Reading the interface of a minibinder against UPF0122 protein BN85306380

The starting design is a helical minibinder of 93 residues that lays its first helix along the target, UPF0122 protein BN85306380 from Mycoplasmatota. All structures and outcomes here are computed rather than measured, and real binding may differ.

Target sequence: MDTLEKNQRLNALYSIYQDLLTEKQRLYFNAYYLDDYSLQEVATLFQVSRNAVFDQLKKTEEHLVKFEDVLKLNEQKEKRKAYLTSYFETKDTDYLIKLKEMDEI

Starting binder sequence: MKISEEYKIFFLVIFAELKEKFIIKALKAKTPKEKLAVFKEALKELEDIIKMLKDILKKVKGKDPEFEKFLEEELEEFEKAAKELREAIKKLA

Structure prediction before any mutation:
């Protein structure tokens, strides 16, 4: 997975799971991934070492992946989006039936 | 896009978004009191959607049988979810 694809996936997971992270984890993620600060710039901003920022970002990535492994909310969101896209492209109502079946109890 | 198509898509999407929102809020809740508040909030939002479904169903009754059937099936799903949520709230209270 290249760097652009990894960042897109992490941002998608973060959009869903960010409230499950600590405030510190969100601040570092926002500065690095959303505001495009370098690791050193984040370190200076929060008065910690560059290695501490790197370790915290790595832990945050691991938490996001773990949440998705257990909950699969991003996978479900992408599947739902695919059914809607297919419906709009084909007008085949089977895709709305599939979408409805995803959420049956 | 027809108005009935807009409502079909809206109800399918809103149910999924509601579930995602309250799964995350429930996992964030640290105490039984916090979980109870989350479940009560979820029930209130679900009841508002059920009311909207019932109002639309009254307006389309006898006018669009396919859309009416869809709304009745969605209403059954939302009411089933509300029943389960009320039972969970009772256990936490």
């Amino acid at each position: 997975m290249d760097t652009l694809e990894k960042n897109q996936r992490l941002n998608a997971l973060y959009s869903i799971y960010q409230d499950l992270l600590t405030e510190k984890q969100r601040l570092y993620f926002n500065a690095y991934y959303l505001d495009d600060y370098s690791l050193q710039e984040v370190a200076t901003l929060f008065q910690v070492s560059r290695n501490a920022v790197f370790d915290q970002l790595k832990k945050t990535e691991e938490h996001l992946v773990k949440f998705e492994d257990v909950l699969k909310l991003n996978e479900q969101k992408e599947k739902r989006k695919a059914y809607l896209t297919s419906y709009f492209e084909t007008k085949d109502t089977d895709y709305l039936i599939k979408l409805k079946e995803m959420d049956e109890i | 896009m027809k108005i009935s198509e807009e409502y079909k898509i809206f109800f399918l999407v809103i149910f999924a978004e509601l579930k995602e929102k309250f799964i995350i809020k429930a996992l964030k809740a640290k105490t039984p009191k916090e979980k109870l508040a989350v479940f009560k909030e979820a029930l209130k939002e679900l009841e508002d959607i059920i009311k909207m479904l019932k109002d639309i169903l009254k307006k389309v009754k006898g006018k669009d049988p396919e859309f009416e059937k869809f709304l009745e099936e969605e209403l059954e799903e939302f009411e089933k979810a509300a029943k389960e949520l009320r039972e969970a709230i009772k256990k936490l209270a």

At one end, binder M1 and I9 rest on target F88, I9 also meets L84, and binder E5 hydrogen bonds to target Y87. Midway, binder K19 and E20 form salt bridges with target D103 and K77. Farther on, binder I23, I24 and L27 cover a patch made of target Y17, L20, L71 and L73. From helix 3, binder E73 pairs with target K100. Every mutation is made in the binder's working design, the best one so far.

Were the binder to carry E5G/V13I/E20W/L27M, how would it fare relative to the starting design?

Result: Likely far worse. No reliable binding pose emerges. These helix 1 mutations remove the side chains that bond to target Y87 and K77, and the bulky, uncharged tryptophan may fit poorly, though no single mutation can be blamed.

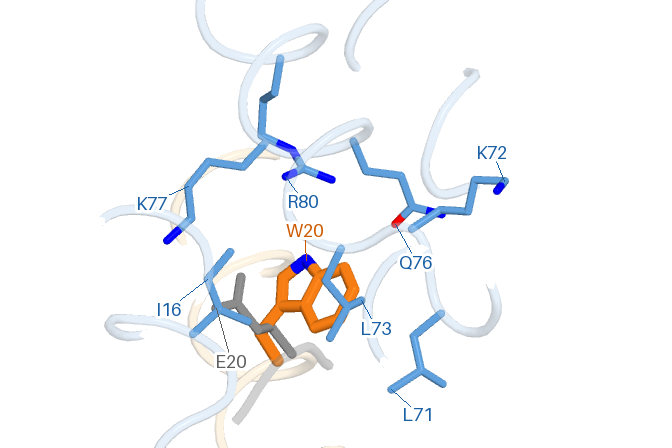
E20W is overlaid on the earlier pose near target L73, K77 and R80, with the old side chain gray, the new one orange and target residues blue. Here and below, any dashes link polar atoms that lie close in one sampled model; the text counts only contacts that most of the models share.

Is the I24A variant predicted to bind the target more strongly?

Result: No, it appears to bind far more weakly. Binder I24 nestles against target Y17, L20 and L73, and with alanine the placement becomes uncertain. A lone methyl group probably leaves this hydrophobic patch unfilled.

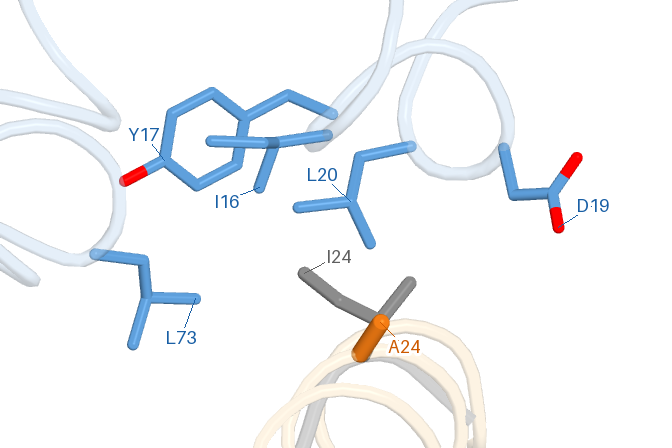
I24A is overlaid on the earlier pose beside target Y17, L20 and L73.

If the binder carried I9V/L27V/E77D/A81Q, would its binding get stronger?

Result: No, it is expected to weaken. Binder residue 9 trades target L84 and F88 for Y87 and L96, while V27 keeps the leucine's partners and Q81 makes no lasting contact. On helix 3, D77 sits near target E104, a repulsion that may offset a new salt bridge from binder E74 to target K100.

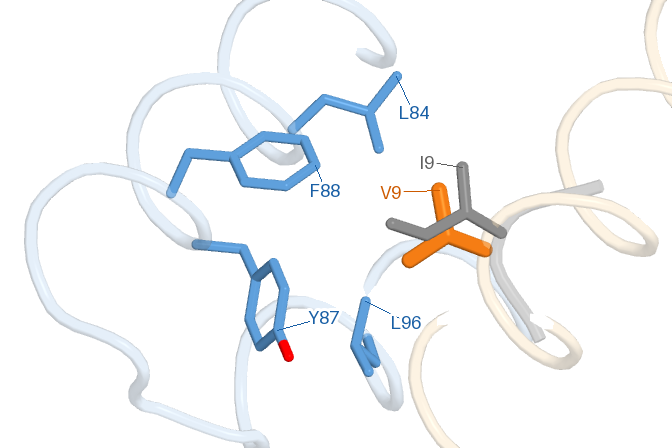
I9V is shown with target L84, Y87, F88 and L96.

How would a binder carrying E5G/E20S/E73R/E77M compare with the working design?

Result: Likely far worse. The glutamates that engage target Y87, K77 and K100 are gone, and R73 could repel K100. Lost charge pairing is a plausible cause, but there is no dependable pose to check it against.

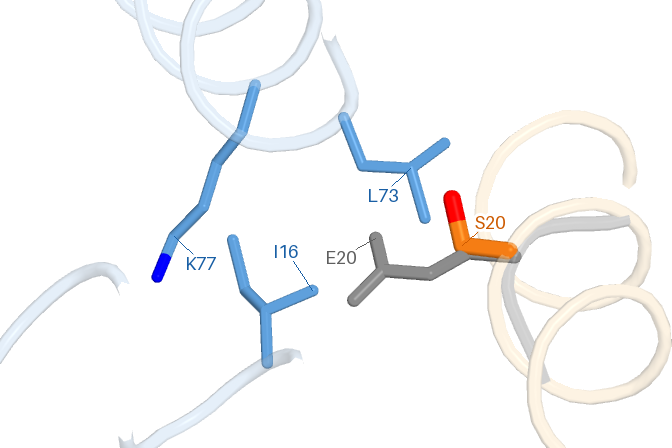
E20S is shown with target I16, L73 and K77.

Is M1N/I23F/E73K/E77A predicted to tighten binding?

Result: No, binding appears far weaker. Binder M1 and I23 originally touch target F88 and L73, and where their replacements sit is unclear. E73K reverses the charge facing target K100, which may contribute.

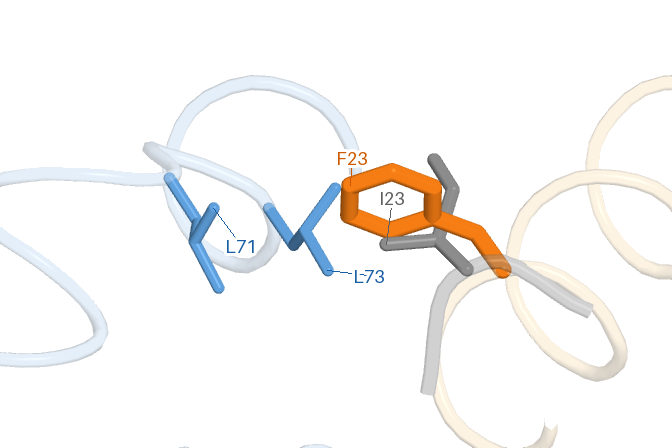
I23F is shown beside target L71 and L73.

If the binder carried I9M/L27Y/A81M, would it hold the target more tightly?

Result: No, its predicted hold weakens. Binder M9 retains target L84 and F88, Y27 adds target F67, and M81 reaches target I105. Binder I24, however, slips from target Y17 toward I16, so the large tyrosine may be displacing this end of the helix. Added contacts need not improve a design.

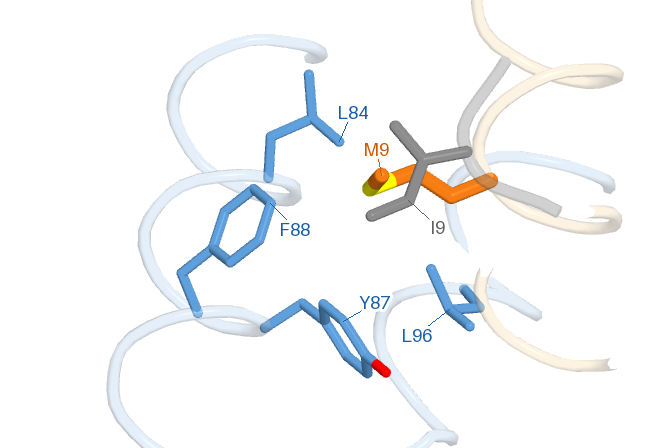
I9M is shown among target L84, Y87, F88 and L96.

Were the binder to carry I9A/F15L/K19A/E20Q, how would it fare?

Result: Likely far worse than the working design. The binder finds no convincing position. It gives up the charges that pair with target D103 and K77, along with hydrophobic bulk against L84 and F88, and any of these losses could matter.

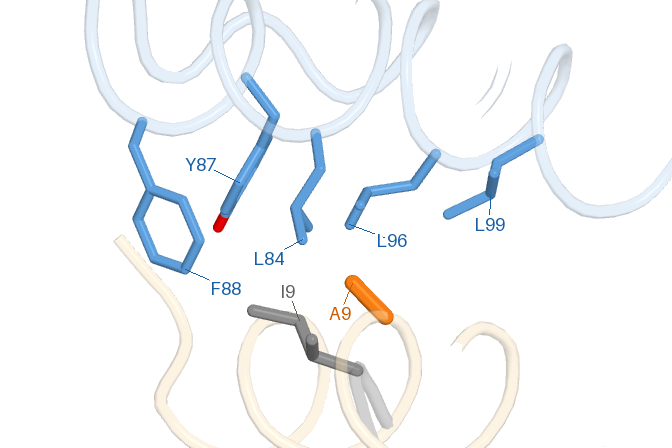
I9A is shown near target L84, Y87 and F88.

Is the M1I/E20M/I24L variant predicted to bind more strongly?

Result: No, it appears to bind far more weakly. Methionine cannot replace the salt bridge from binder E20 to target K77, and leucine presents a different shape to target Y17, L20 and L73. With the pose unresolved, both remain possible explanations.

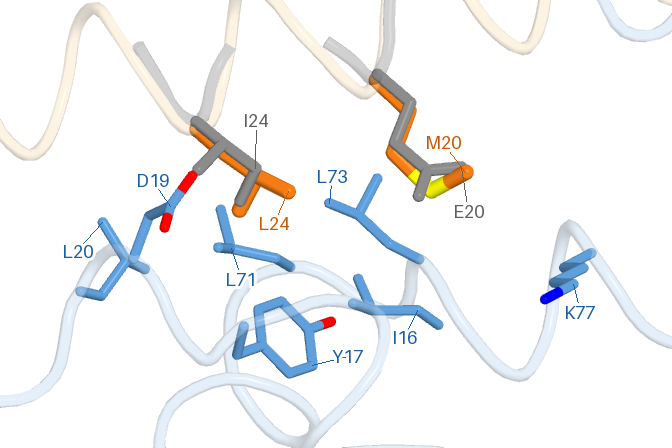
I24L and E20M are shown with target Y17, L20, L73 and K77.

If the binder carried E45D, would its binding get stronger?

Result: Yes, it is expected to strengthen. Binder residue 45 lies on helix 2 and has no stable contact with the target before or after, so its contacts do not explain the gain. E45D joins the working design.

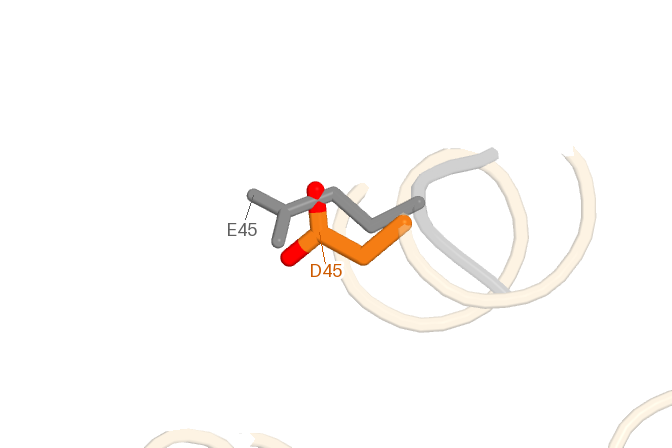
E45D is shown with no target residue near enough to draw.

How would a binder carrying E5D/L27V/E66G/F67L fare against the new working design?

Result: Likely better. The shorter D5 keeps the hydrogen bond to target Y87, gives up a salt bridge that E5 makes with target K91, and meets L96. Binder K8 and I9 also gain target L96, and I9 adds Y87, suggesting that helix 1 seats more snugly. Binder V27 still covers target L20 and L71, while binder G66 and L67 stay off the interface. All four mutations are carried forward, with the credit undivided.

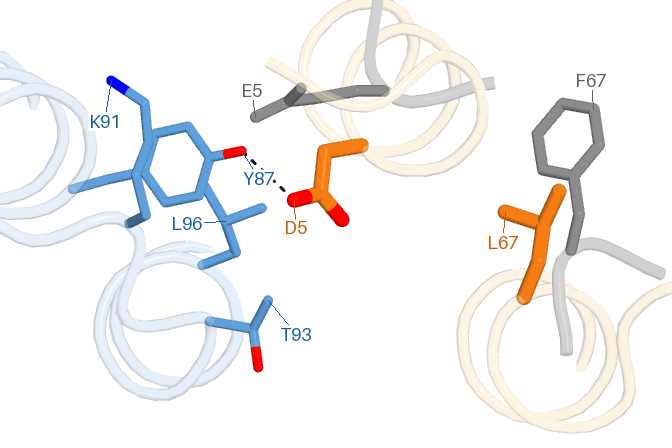
E5D and F67L are shown with target Y87, K91, T93 and L96.

Is the K28A variant predicted to bind the target more strongly?

Result: No, it appears comparable. Binder K28 leans on target L20, whereas alanine only grazes it, so this contact seems dispensable. The working design keeps K28.

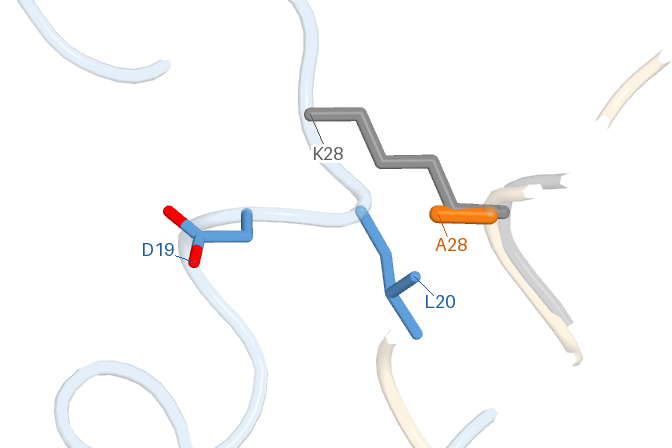
K28A is shown beside target D19 and L20.

Would I9M/L12I/F15Q/I23K make binding stronger?

Result: No, it is predicted to weaken greatly. These helix 1 positions supply nonpolar packing, with L12 against target L96, L99 and K100, and I23 against target L71 and L73. A lysine among those last leucines is probably costly, though the variant yields no trustworthy pose.

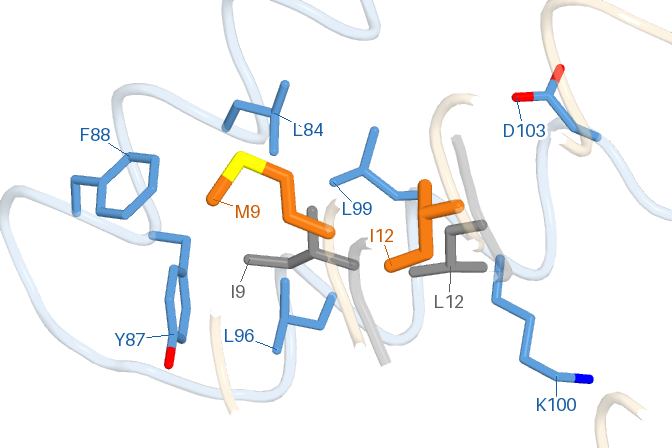
I9M and L12I are shown with target L84, Y87, L96, L99 and K100.

Were the binder to carry F15L/K19E/E74T/E77I, how would it compare?

Result: Likely far worse. Binder K19 pairs with target D103 while lying near the like-charged R80, and E19 does the reverse, pairing with R80 but facing D103. Binder T74 nearly loses target K100, and binder I24 loses target I16. Binder L15 and I77 maintain their packing, and the contacts do not single out a cause.

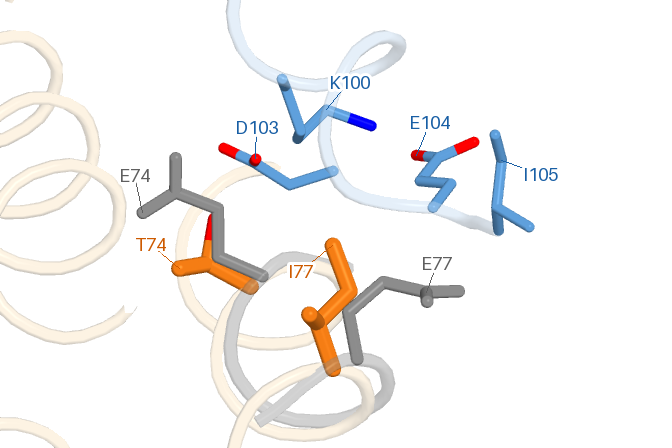
E77I and E74T are shown with target K100, D103, E104 and I105.

Is M1Q/K19D/F70W/K80I predicted to improve binding?

Result: No, binding appears weaker. Binder W70 adds target I97, but Q1 lets go of target Y87 and F88, D19 of target D103, and I80 of target I105. The larger ring presumably cannot repay those losses.

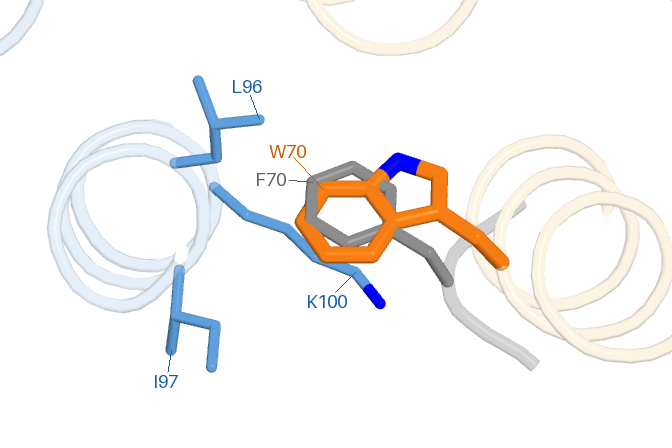
F70W is shown against target L96, I97 and K100.

If the binder carried I9G/F15Y/V27P/E73Q, would its binding get stronger?

Result: No, it is expected to weaken sharply. Glycine strips away packing against target L84, Y87 and L96, and Q73 lacks the charge that pairs with target K100. Glycine and proline may also destabilize helix 1, but the modelled complex is too uncertain to tell.

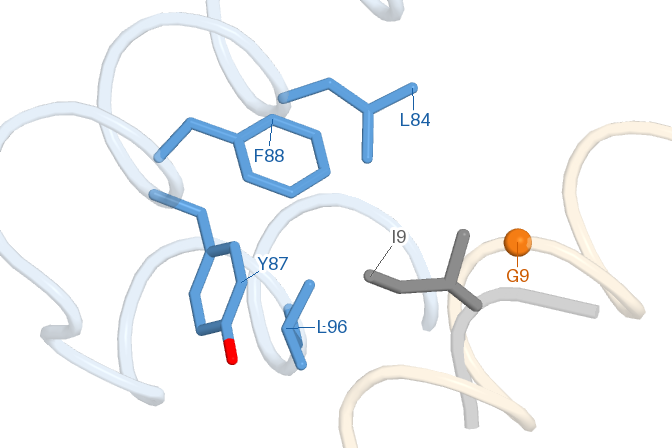
I9G is overlaid on the earlier pose near target L84, Y87, F88 and L96.

How would I9K/E73S/A81R fare relative to the working design?

Result: Likely far worse. Binder K9 leaves the site formed by target L84, Y87 and L96 for F88, perhaps because its charge resists burial. Binder D5 also shifts, from target Y87 and L96 to F88 and K91. Binder S73 offers target K100 only a hydrogen bond in place of a salt bridge, and R81 just brushes target I105.

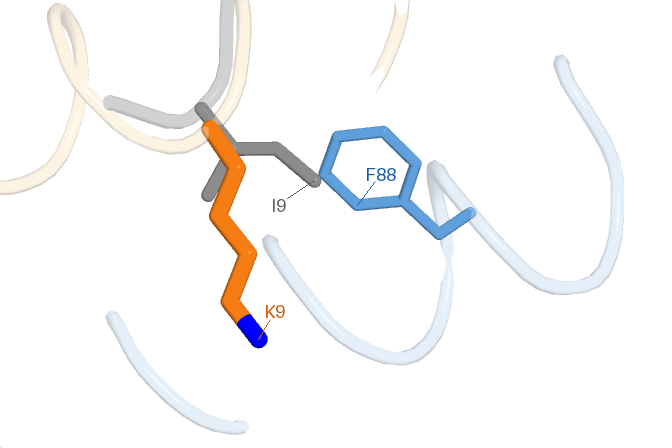
I9K is shown near target F88, with the old binder overlaid on the new pose.

Is the E74Q/E77N/A81R variant predicted to bind more strongly?

Result: Yes, it appears to bind more strongly. Binder N77 stays against target E104 and adds hydrogen bonds to the backbone of D103 and I105. Binder R81 spans a gap that alanine cannot, bonding to the target's D103 backbone and resting on I105, while Q74 stays on target K100. Hydrogen bond donors probably suit this acidic tail, even though binder E73 now lies near target E104. All three mutations enter the working design.

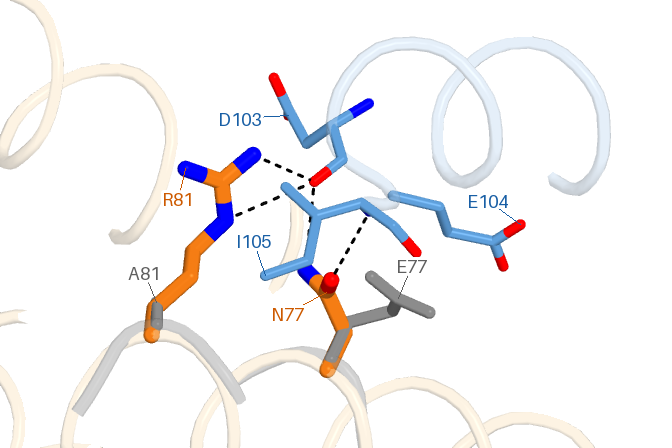
E77N and A81R are shown with target D103, E104 and I105.

If the binder carried I24M, would its binding get stronger?

Result: No, it is predicted to weaken. Methionine keeps target Y17, L20 and L73 but misses I16. Elsewhere, binder K28 loses target L20, and binder N77 and K80 lose target I105. The branched isoleucine may seat the binder better than a flexible chain does, and I24 stays.

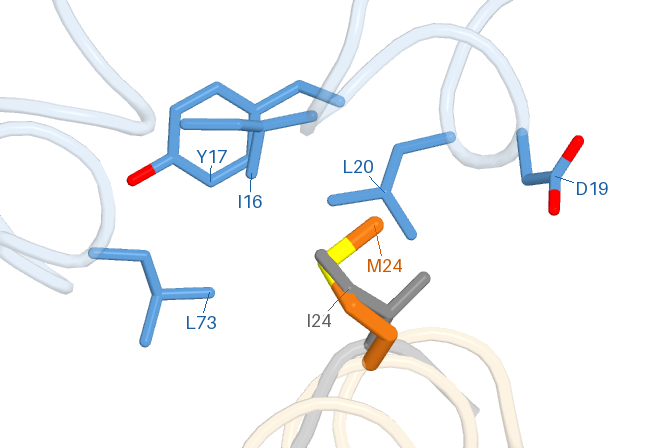
I24M is shown with target I16, Y17, L20 and L73.

The best design overall carries E5D/L27V/E45D/E66G/F67L/E74Q/E77N/A81R and is predicted to bind far better than the starting design.

Final binder sequence: MKISDEYKIFFLVIFAELKEKFIIKAVKAKTPKEKLAVFKEALKDLEDIIKMLKDILKKVKGKDPGLEKFLEEQLENFEKRAKELREAIKKLA

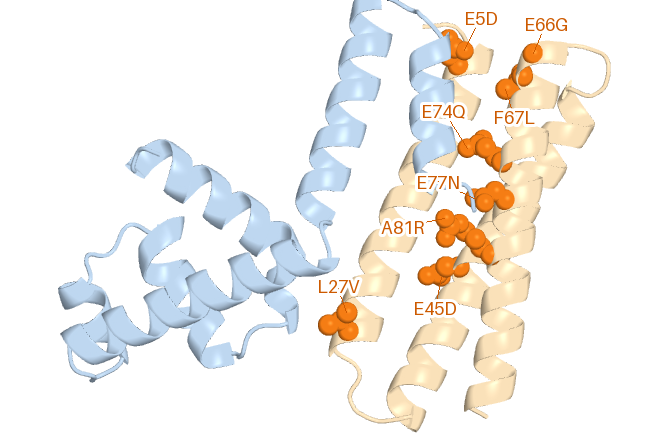
The final complex has the target in pale blue and the binder in pale orange, with side chains that differ from the start as orange spheres.

Against this target, the predictions favor a helix anchored by hydrophobic side chains at both ends. Binder I9 fits target L84, Y87 and L96, with binder M1, L12 and F70 packing nearby, while binder I23, I24 and V27 cover the patch around target L20 and L73. The clearest evidence is for isoleucine at position 24, where alanine and methionine each do worse as single mutations.

Between the anchors, the favored designs keep binder K19, E20 and E73 opposite target D103, K77 and K100. At the edges they use hydrogen bonds, from binder D5 to target Y87 and from binder N77 and R81 to the backbone of the target's tail. These preferences rest on grouped mutations and are less certain.

The predictions discourage removing or reversing the paired charges, shrinking or reshaping the isoleucines at binder positions 9 and 24, and placing lysine, glycine or proline in the hydrophobic face of helix 1.